Designing a minibinder against shikimate kinase

This site on a shikimate kinase from the FCB group of bacteria posed a mixed chemical problem. Nonpolar side chains and glycine-rich loops lay among acidic and basic groups, so a binder had to cover greasy surface without stranding a charge or bringing like charges together.

The target sequence: MSASDLDIPIFLTGFMATGKTHVGRLLARHLQRDFADTDDMISERAGKAIPEIFSQDGEDAFRQWERDCVEDAAYRGHVVVALGGGAIAQPENLKTIRQAGALLVCLSADVETILERVARRNDRPLLAGLSCEEKRAKIESILEERAPFYAQADVTLASTSDSRPETMVQELLELMAERGLPTEPRR

The starting binder, a 66-residue minibinder that met the target with two helices: NHITYKNFFLIIEHTYDKSAEKLDELAKGSPELEEAADAILSAMFDIQFQALHENQKEEAARKAQQ

The predicted pose of the binder on its target:
């Protein structure tokens, strides 16, 4: 079995503020592989920003482009892919990733860590309309809806308040080595 | 043309992560710039989260009329 047979696509999923795009870029740089972000691929194909896609073309069009982009990335080979939020919760995307034999990595953070990153102690009157508890409730609800899909990852990395992208990449490389996957660029 | 609550949240996630990546790159190695970047990201999230709340109220009002 050649080393190239083990150079499978690597997909990163996770909630916002887990660092999946930054970790993905660093991992791709280390492995000397291409990096793809599915939301960027969608915007390029649609010729417009994500918000405009939803408002002008609707969710069904967005999801079709998403499916096409995930498929293209999955069968590109030798790629590290950051998934847009919610992409993993679409059954066709998960099926495509599995059929490509890709490694699915989830970057996981608890609600407290996410809140620390996205919600500062806010002392500005303009933005005091929604409490930390209201933000927490919304984040918890979405995390709960996504939990069954995140649980299907092959590897889960914890993103904590002390985590750094470089350290997370090293942890991921160790887990890849344990699975017999290449952790160095091919020569 | 109405963006549903969940699709609005996807936009928030996308925007946050893209901005965080860019700001982290610009601020790397400077505690003052890292602090400023965190403040910018938090303000962006707060603004977008308020808009999400308003969108949710608008969506509920629309459904109540049907």
């Amino acid at each position: 079995m050649s080393a190239s047979d083990l150079d499978i696509p690597i997909f990163l999923t996770g909630f916002m503020a887990t660092g999946k795009t930054h970790v993905g870029r660093l991992l791709a740089r280390h492995l000397q592989r291409d990096f793809a972000d599915t939301d960027d691929m969608i915007s390029e194909r649609a010729g417009k920003a994500i918000p405009e896609i939803f408002s002008q073309d609707g969710e069904d069009a967005f999801r079709q482009w998403e499916r096409d982009c995930v498929e293209d990335a999955a069968y590109r080979g030798h790629v590290v892919v950051a998934l847009g939020g919610g992409a993993i919760a679409q059954p066709e995307n998960l099926k495509t990733i599995r059929q490509a034999g890709a490694l699915l990595v989830c970057l996981s953070a608890d609600v407290e860590t996410i809140l620390e990153r996205v919600a500062r102690r806010n002392d500005r009157p303009l933005l005091a309309g929604l409490s930390c508890e209201e933000k927490r409730a919304k984040i918890e609800s979405i995390l709960e809806e996504r939990a069954p899909f995140y649980a299907q990852a092959d590897v889960t990395l914890a993103s904590t308040s002390d985590s750094r992208p470089e350290t997370m990449v090293q942890e991921l490389l160790e887990l890849m080595a344990e699975r017999g996957l290449p952790t160095e660029p091919r020569r | 043309n109405h963006i549903t609550y969940k699709n609005f949240f996807l936009i928030i996630e996308h925007t946050y992560d893209k901005s965080a990546e860019k700001l982290d790159e610009l601020a790397k190695g400077s505690p003052e710039l890292e602090e400023a970047a965190d403040a910018i990201l938090s303000a962006m999230f707060d603004i977008q989260f308020q808009a999400l709340h308003e969108n949710q109220k608008e969506e509920a009002a629309r459904k109540a009329q049907q």

The structures and binding effects described here, however reasonable, were computed and not measured. Each trial made substitutions in the binder and was compared with the incumbent, the best design up to that point.

Trial 1 made Y16K in the first helix. Binder Tyr16 had rested against target Met16, Ala17 and Val118 and hydrogen-bonded to the backbone of Arg117. The substitution was predicted to be strongly deleterious, and no reliable pose emerged. A flexible, charged lysine was probably a poor replacement for a ring covering nonpolar surface.

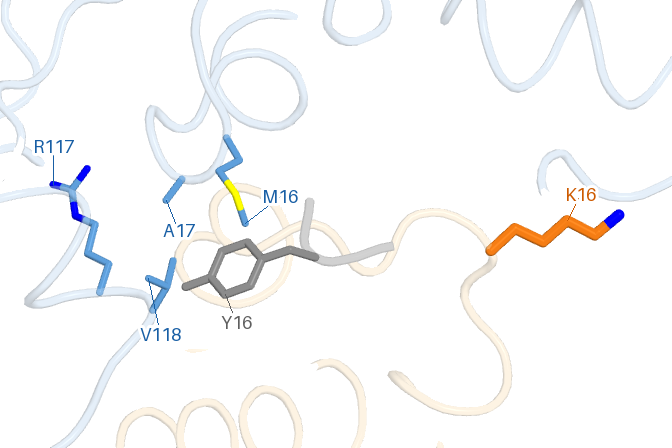
Y16K laid onto the earlier pose near target Met16, Ala17, Arg117 and Val118, with the old side chain gray, the new one orange and target residues blue. Only one of the repeated predictions is pictured each time, with dashes for its possible hydrogen bonds; only those that persist from model to model count as bonds in the text.

Trial 2 combined E13I/E35D. Binder Glu13 had formed a salt bridge with target Arg146, touched Phe15 and Met16, and hydrogen-bonded to the Met16 backbone. Binder Glu35, in the second helix, only grazed target Arg120. Predicted binding was greatly reduced, and the model could not place the binder with confidence. Isoleucine can supply neither of Glu13's polar interactions, a plausible cause, although the substitutions were not separated.

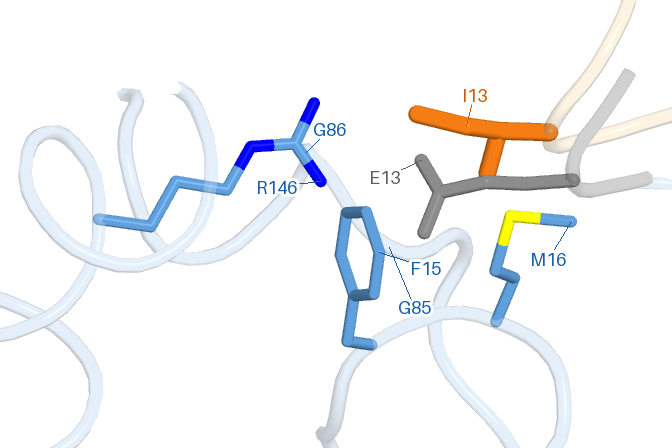
E13I near target Phe15, Met16, Gly85, Gly86 and Arg146.

Trial 3 tested L10T/D46Y. Binder Leu10 had lain against target Gly85, and binder Asp46 had paired with target Lys135. The variant ranked far worse and had no dependable pose. Either the smaller, more polar side chain at 10 or the exchange of a charge partner for a bulky ring at 46 could have been responsible.

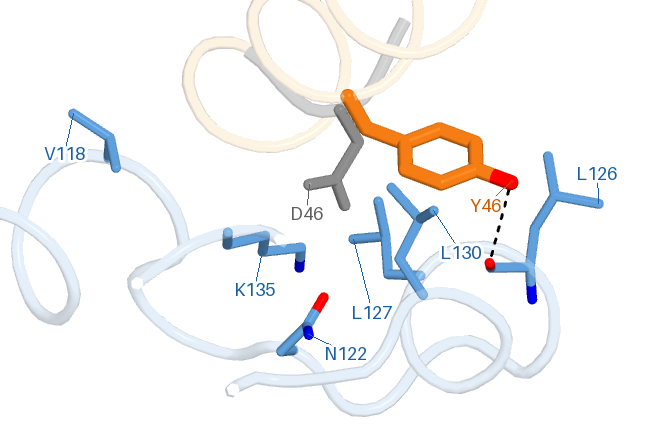
D46Y near target Val118, Asn122, Leu126, Leu127, Leu130 and Lys135.

In trial 4, K6A shortened a binder lysine that had formed a salt bridge with target Glu145. By the model, this design was less likely to bind. Ala6 made no lasting contact. Binder Tyr5 gained a hydrogen bond to target Lys138, but those from binder Asn7 to target Glu59 and binder Gln56 to target Lys138 disappeared. The positive charge seemed to help hold this end of the helix.

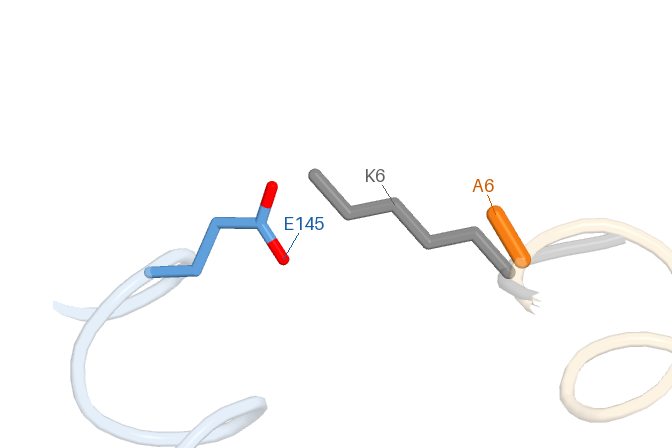
K6A near target Glu145.

Trial 5 introduced D17V/F45W. Binder Asp17 had touched target Met16, hydrogen-bonded to the Ala17 backbone and paired with Lys20. Binder Phe45 had sat against target Met16, Val118 and Lys135. The pair was predicted to be strongly deleterious, leaving the pose uncertain. Valine removed a carboxylate suited to backbone amides and lysine, while tryptophan may have been too large for its space.

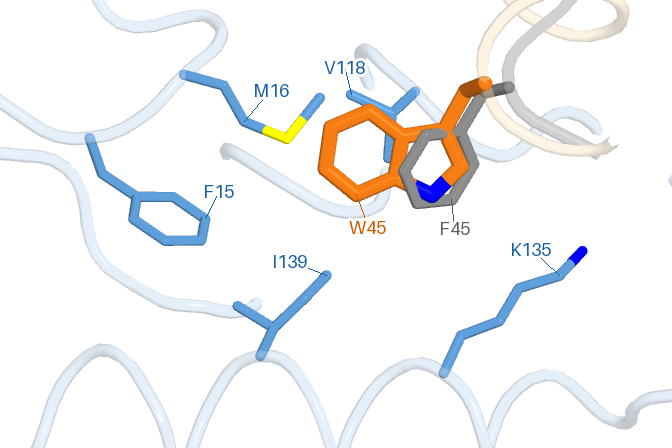
F45W laid onto the earlier pose near target Phe15, Met16, Val118, Lys135 and Ile139.

Trial 6, D17G/A39Q, changed the same aspartate beside target Lys20, together with binder Ala39, which had only brushed target Arg120. Predicted binding was reduced, again without a trustworthy pose. Glycine gave up the polar contacts and tends to destabilize helices, though the glutamine may also have contributed.

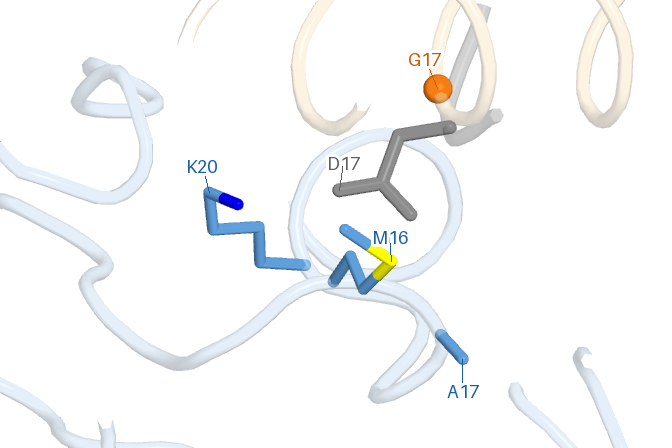
D17G near target Met16, Ala17 and Lys20.

Trial 7 made D24L/Q56E. Binder Asp24 had no persistent target contact, and binder Gln56 had hydrogen-bonded to target Lys138. This design ranked better and became the incumbent. Glu56 now formed a salt bridge with Lys138, while Leu24 had no stable partner. Binder Lys6 switched from target Glu145 to Glu59, and binder Leu10 gained contact with target Phe54 and Glu59, as binder Asn7 lost Glu59. The new charge pair was the likeliest explanation, but it was not tested alone.

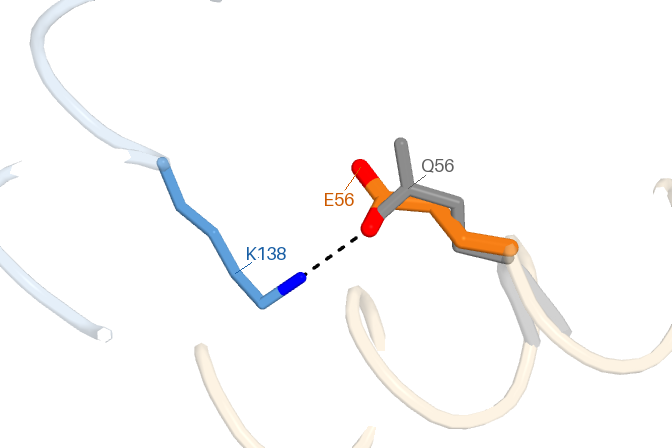
Q56E near target Lys138, with the old binder laid onto the new pose.

Trial 8 tried Y16F/D17A. In the incumbent, binder Tyr16 contacted target Met16 and Val118, and binder Asp17 retained its bonds to target Ala17 and Lys20. The change was predicted to be deleterious. Phe16 lay against target Pro51 instead, Ala17 of the binder kept only the Met16 contact, and binder Glu21 lost its salt bridge to target Arg25. Removing the hydroxyl and carboxylate together apparently let the helix shift. Every variant lacking Asp17 had fared worse, though each carried another substitution.

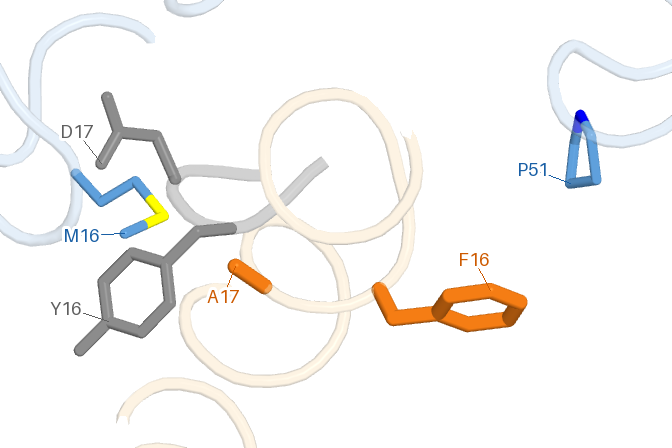
Y16F/D17A near target Met16 and Pro51, with the old binder laid onto the new pose.

Trial 9 paired I11Y/F49E. Binder Ile11 had nestled against target Pro51 and Phe54, and binder Phe49 against target Lys138 and Ile139. The model judged the variant much less likely to bind and found no convincing pose. Tyrosine may have crowded the first patch, or glutamate may have suited the nonpolar part of the second poorly, despite the lysines nearby.

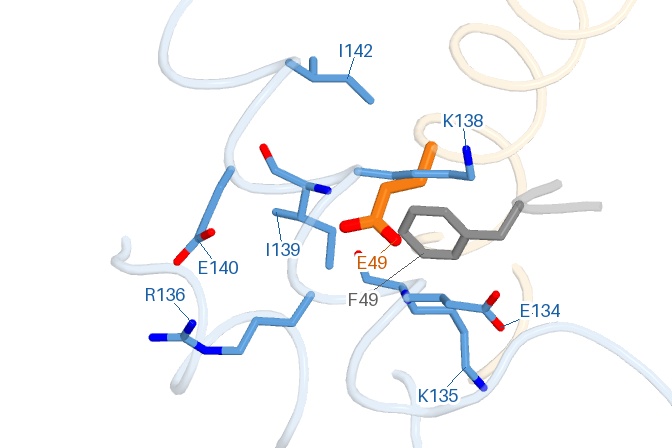
F49E laid onto the earlier pose near target Glu134, Lys135, Lys138, Ile139 and Ile142.

Trial 10 was K6E/A39E. Binder Lys6 had been paired with target Glu59, whereas binder Ala39 had no regular contact. Predicted binding fell sharply. Glu39 formed salt bridges with target Arg121 and Arg124, but Glu6 sat close to the like-charged Glu59, and several first-helix contacts were lost. Repulsion at position 6 probably outweighed the new pairs, consistent with the earlier cost of removing that lysine.

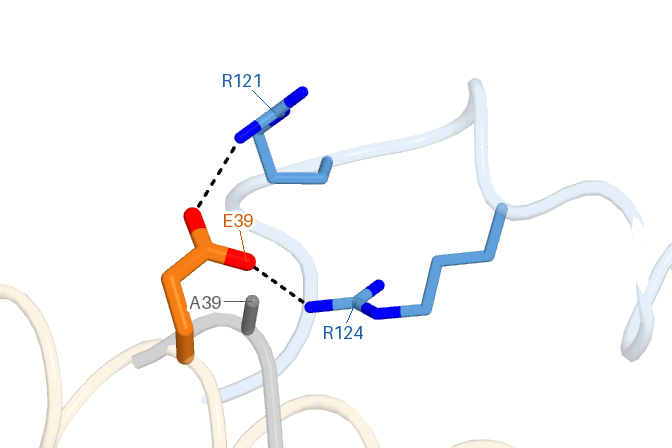
A39E near target Arg121 and Arg124.

In trial 11, F49M replaced the binder ring that lay on target Lys138 and Ile139. The substitution was predicted to be beneficial and was carried forward. Met49 lay along target Lys135 and Lys138. Binder His53 gained a hydrogen bond to Lys138 and binder Glu56 packed against it, although binder Phe45 left target Met16. A flexible nonpolar chain may have fitted the lysines' hydrocarbon stems better than a rigid ring.

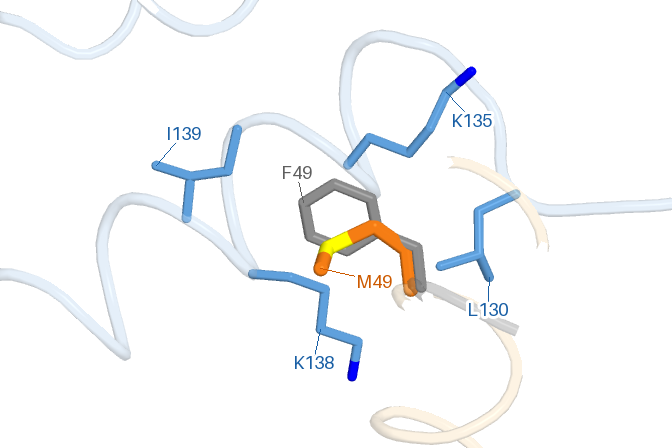
F49M near target Leu130, Lys135, Lys138 and Ile139.

Trial 12 combined H14R/L24D. Binder His14 had hydrogen-bonded to target Asp39 and Arg63 and touched Phe62, Gly84 and Gly85. Binder Leu24 scarcely reached target Arg120. The variant ranked worse. Arg14 paired with target Asp39 and Asp40 and touched Ile50, but gave up Arg63, Phe62 and the glycines. Asp24 found no firm partner, and binder Lys6 lost target Glu59. The new salt bridges apparently did not repay these losses.

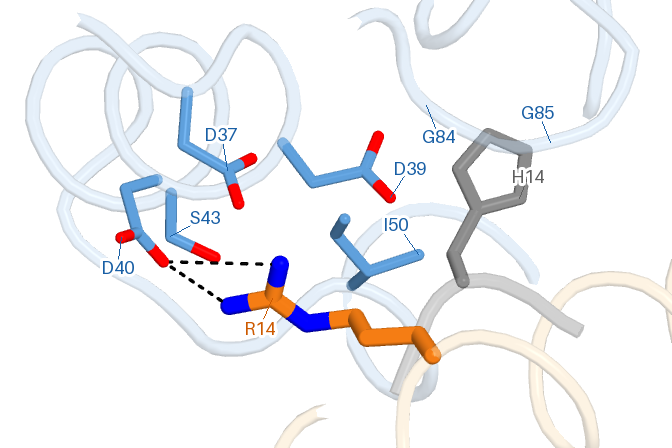
H14R near target Asp37, Asp39, Asp40, Ile50, Gly84 and Gly85.

Trial 13 made F8L/L24D. Binder Phe8 had no sustained target contact, and binder Leu24 lay at the edge of target Arg120. Predicted binding was improved, and both substitutions entered the incumbent. Leu8 also stayed clear of the target, but the restored Asp24 now formed a salt bridge with Arg120. Binder Leu41 and Ser42 gained contact with target Arg120 and Asn122, respectively. A better grip on this loop may have helped, but Asp24 had made no such bridge in earlier designs, so it could not take sole credit.

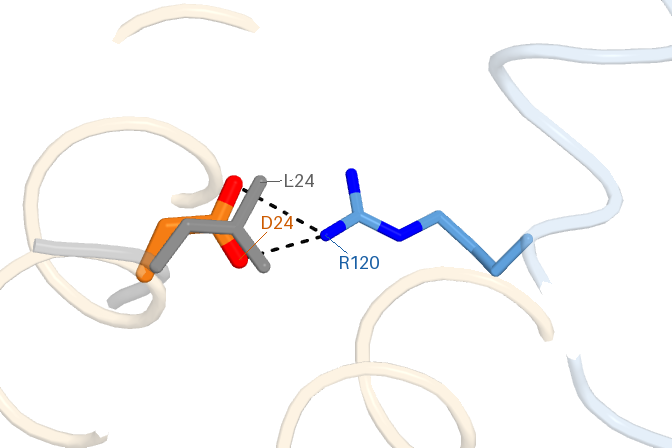
L24D near target Arg120.

Trial 14 tested H14R alone, replacing the binder histidine bonded to target Asp39 and Arg63. It was predicted to be neutral, and the incumbent stood. Arg14 kept contact with target Phe62 and Gly84, paired with Asp39 and Glu66, and hydrogen-bonded to the Gly85 backbone, but approached the positive Arg63. Attraction and repulsion may have cancelled. Its different placement in trial 12 suggested that arginine's effect depended on the surrounding design.

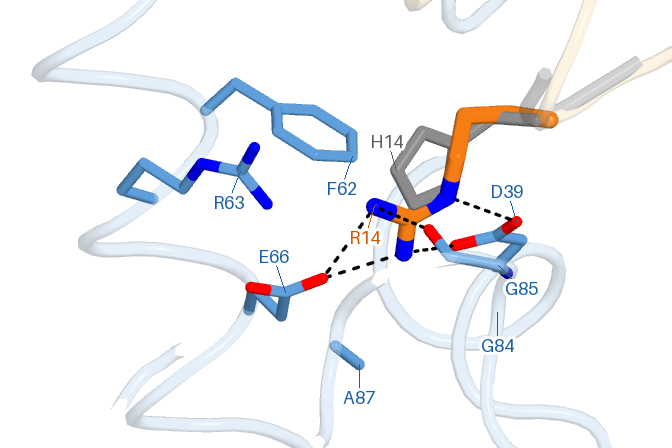
H14R near target Asp39, Phe62, Arg63, Glu66, Gly84 and Gly85.

In trial 15, N7S shortened a binder side chain resting on target Phe54. Predicted binding was essentially unchanged, so Asn7 stayed. Serine touched the same ring, suggesting that the contact did not need an amide.

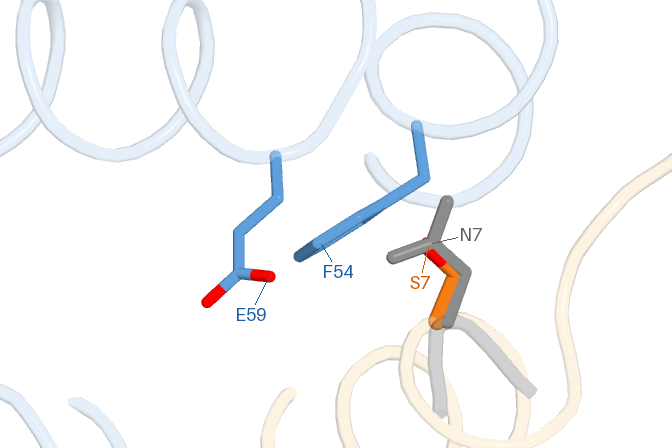
N7S near target Phe54 and Glu59.

Trial 16 joined N7S/H14R, altering the binder residues that met target Phe54 and the Asp39 and Arg63 pair. It ranked about level with the incumbent and was not kept. Ser7 still touched Phe54, and Arg14 again paired with target Asp39 and Glu66 close to Arg63. The substitutions showed no sign of reinforcing each other.

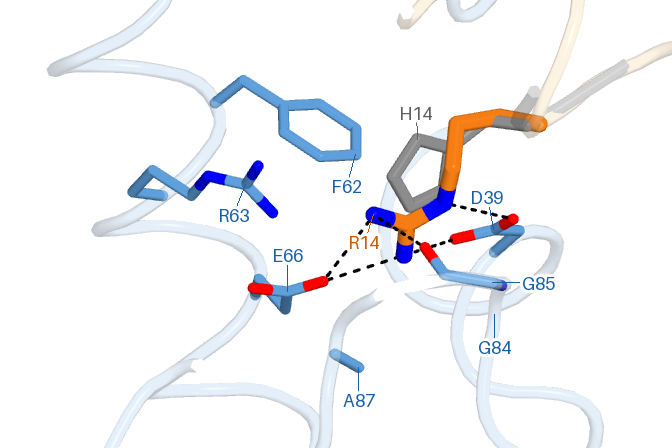
H14R, made with N7S, near target Asp39, Phe62, Arg63, Glu66, Gly84 and Gly85.

Trial 17, I11V, trimmed the binder side chain on target Pro51 and Phe54. By the model, the variant was about as likely to bind, and Ile11 was retained. Valine preserved both contacts, so the extra carbon seemed dispensable.

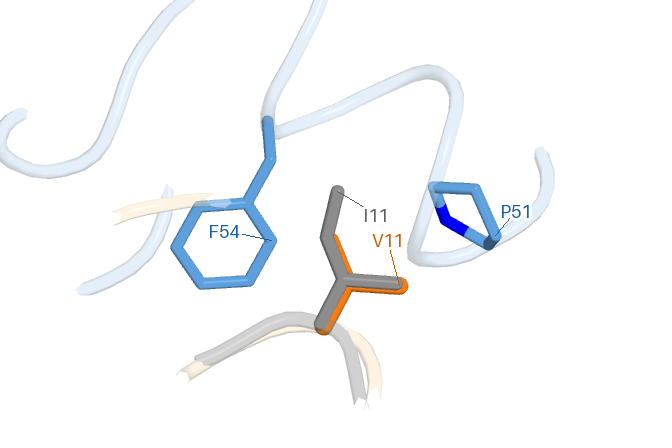
I11V near target Pro51 and Phe54.

The best design overall came from trial 13. It carried F8L/F49M/Q56E, with position 24 back at aspartate, ranked far better than the start, and had a confidently predicted interface.

Its sequence: NHITYKNLFLIIEHTYDKSAEKLDELAKGSPELEEAADAILSAMFDIQMQALHENEKEEAARKAQQ

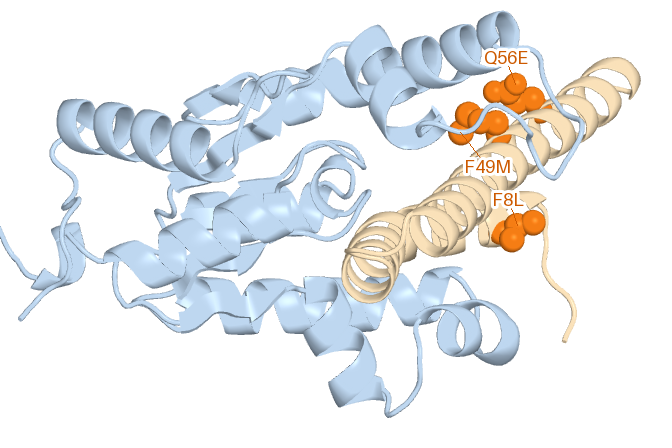
The final complex, with the target pale blue, the binder pale orange and side chains that differ from the start as orange spheres.

Taken together, the predictions favored a first helix with lysine at 6 near target Glu59, a compact aliphatic residue at 11 on Pro51 and Phe54, and tyrosine at 16 on Met16 and Val118. Histidine sufficed at 14 and serine was tolerated at 7. The favored design also set binder Glu13, Asp17, Asp24, Asp46 and Glu56 against target Arg146, Lys20, Arg120, Lys135 and Lys138, respectively, although these were varied only in combinations. In the second helix, methionine was preferred at 49, along the target's lysine stems, with Phe45 retained on target Val118. The predictions disfavored lysine at 16 and alanine at 6 and, less certainly, an acid at 6 or 49, loss of the acids at 13, 17 or 46, and larger rings at 11 or 45. Extra salt bridges brought no predicted gain where they came with a like-charge clash or displaced existing contacts.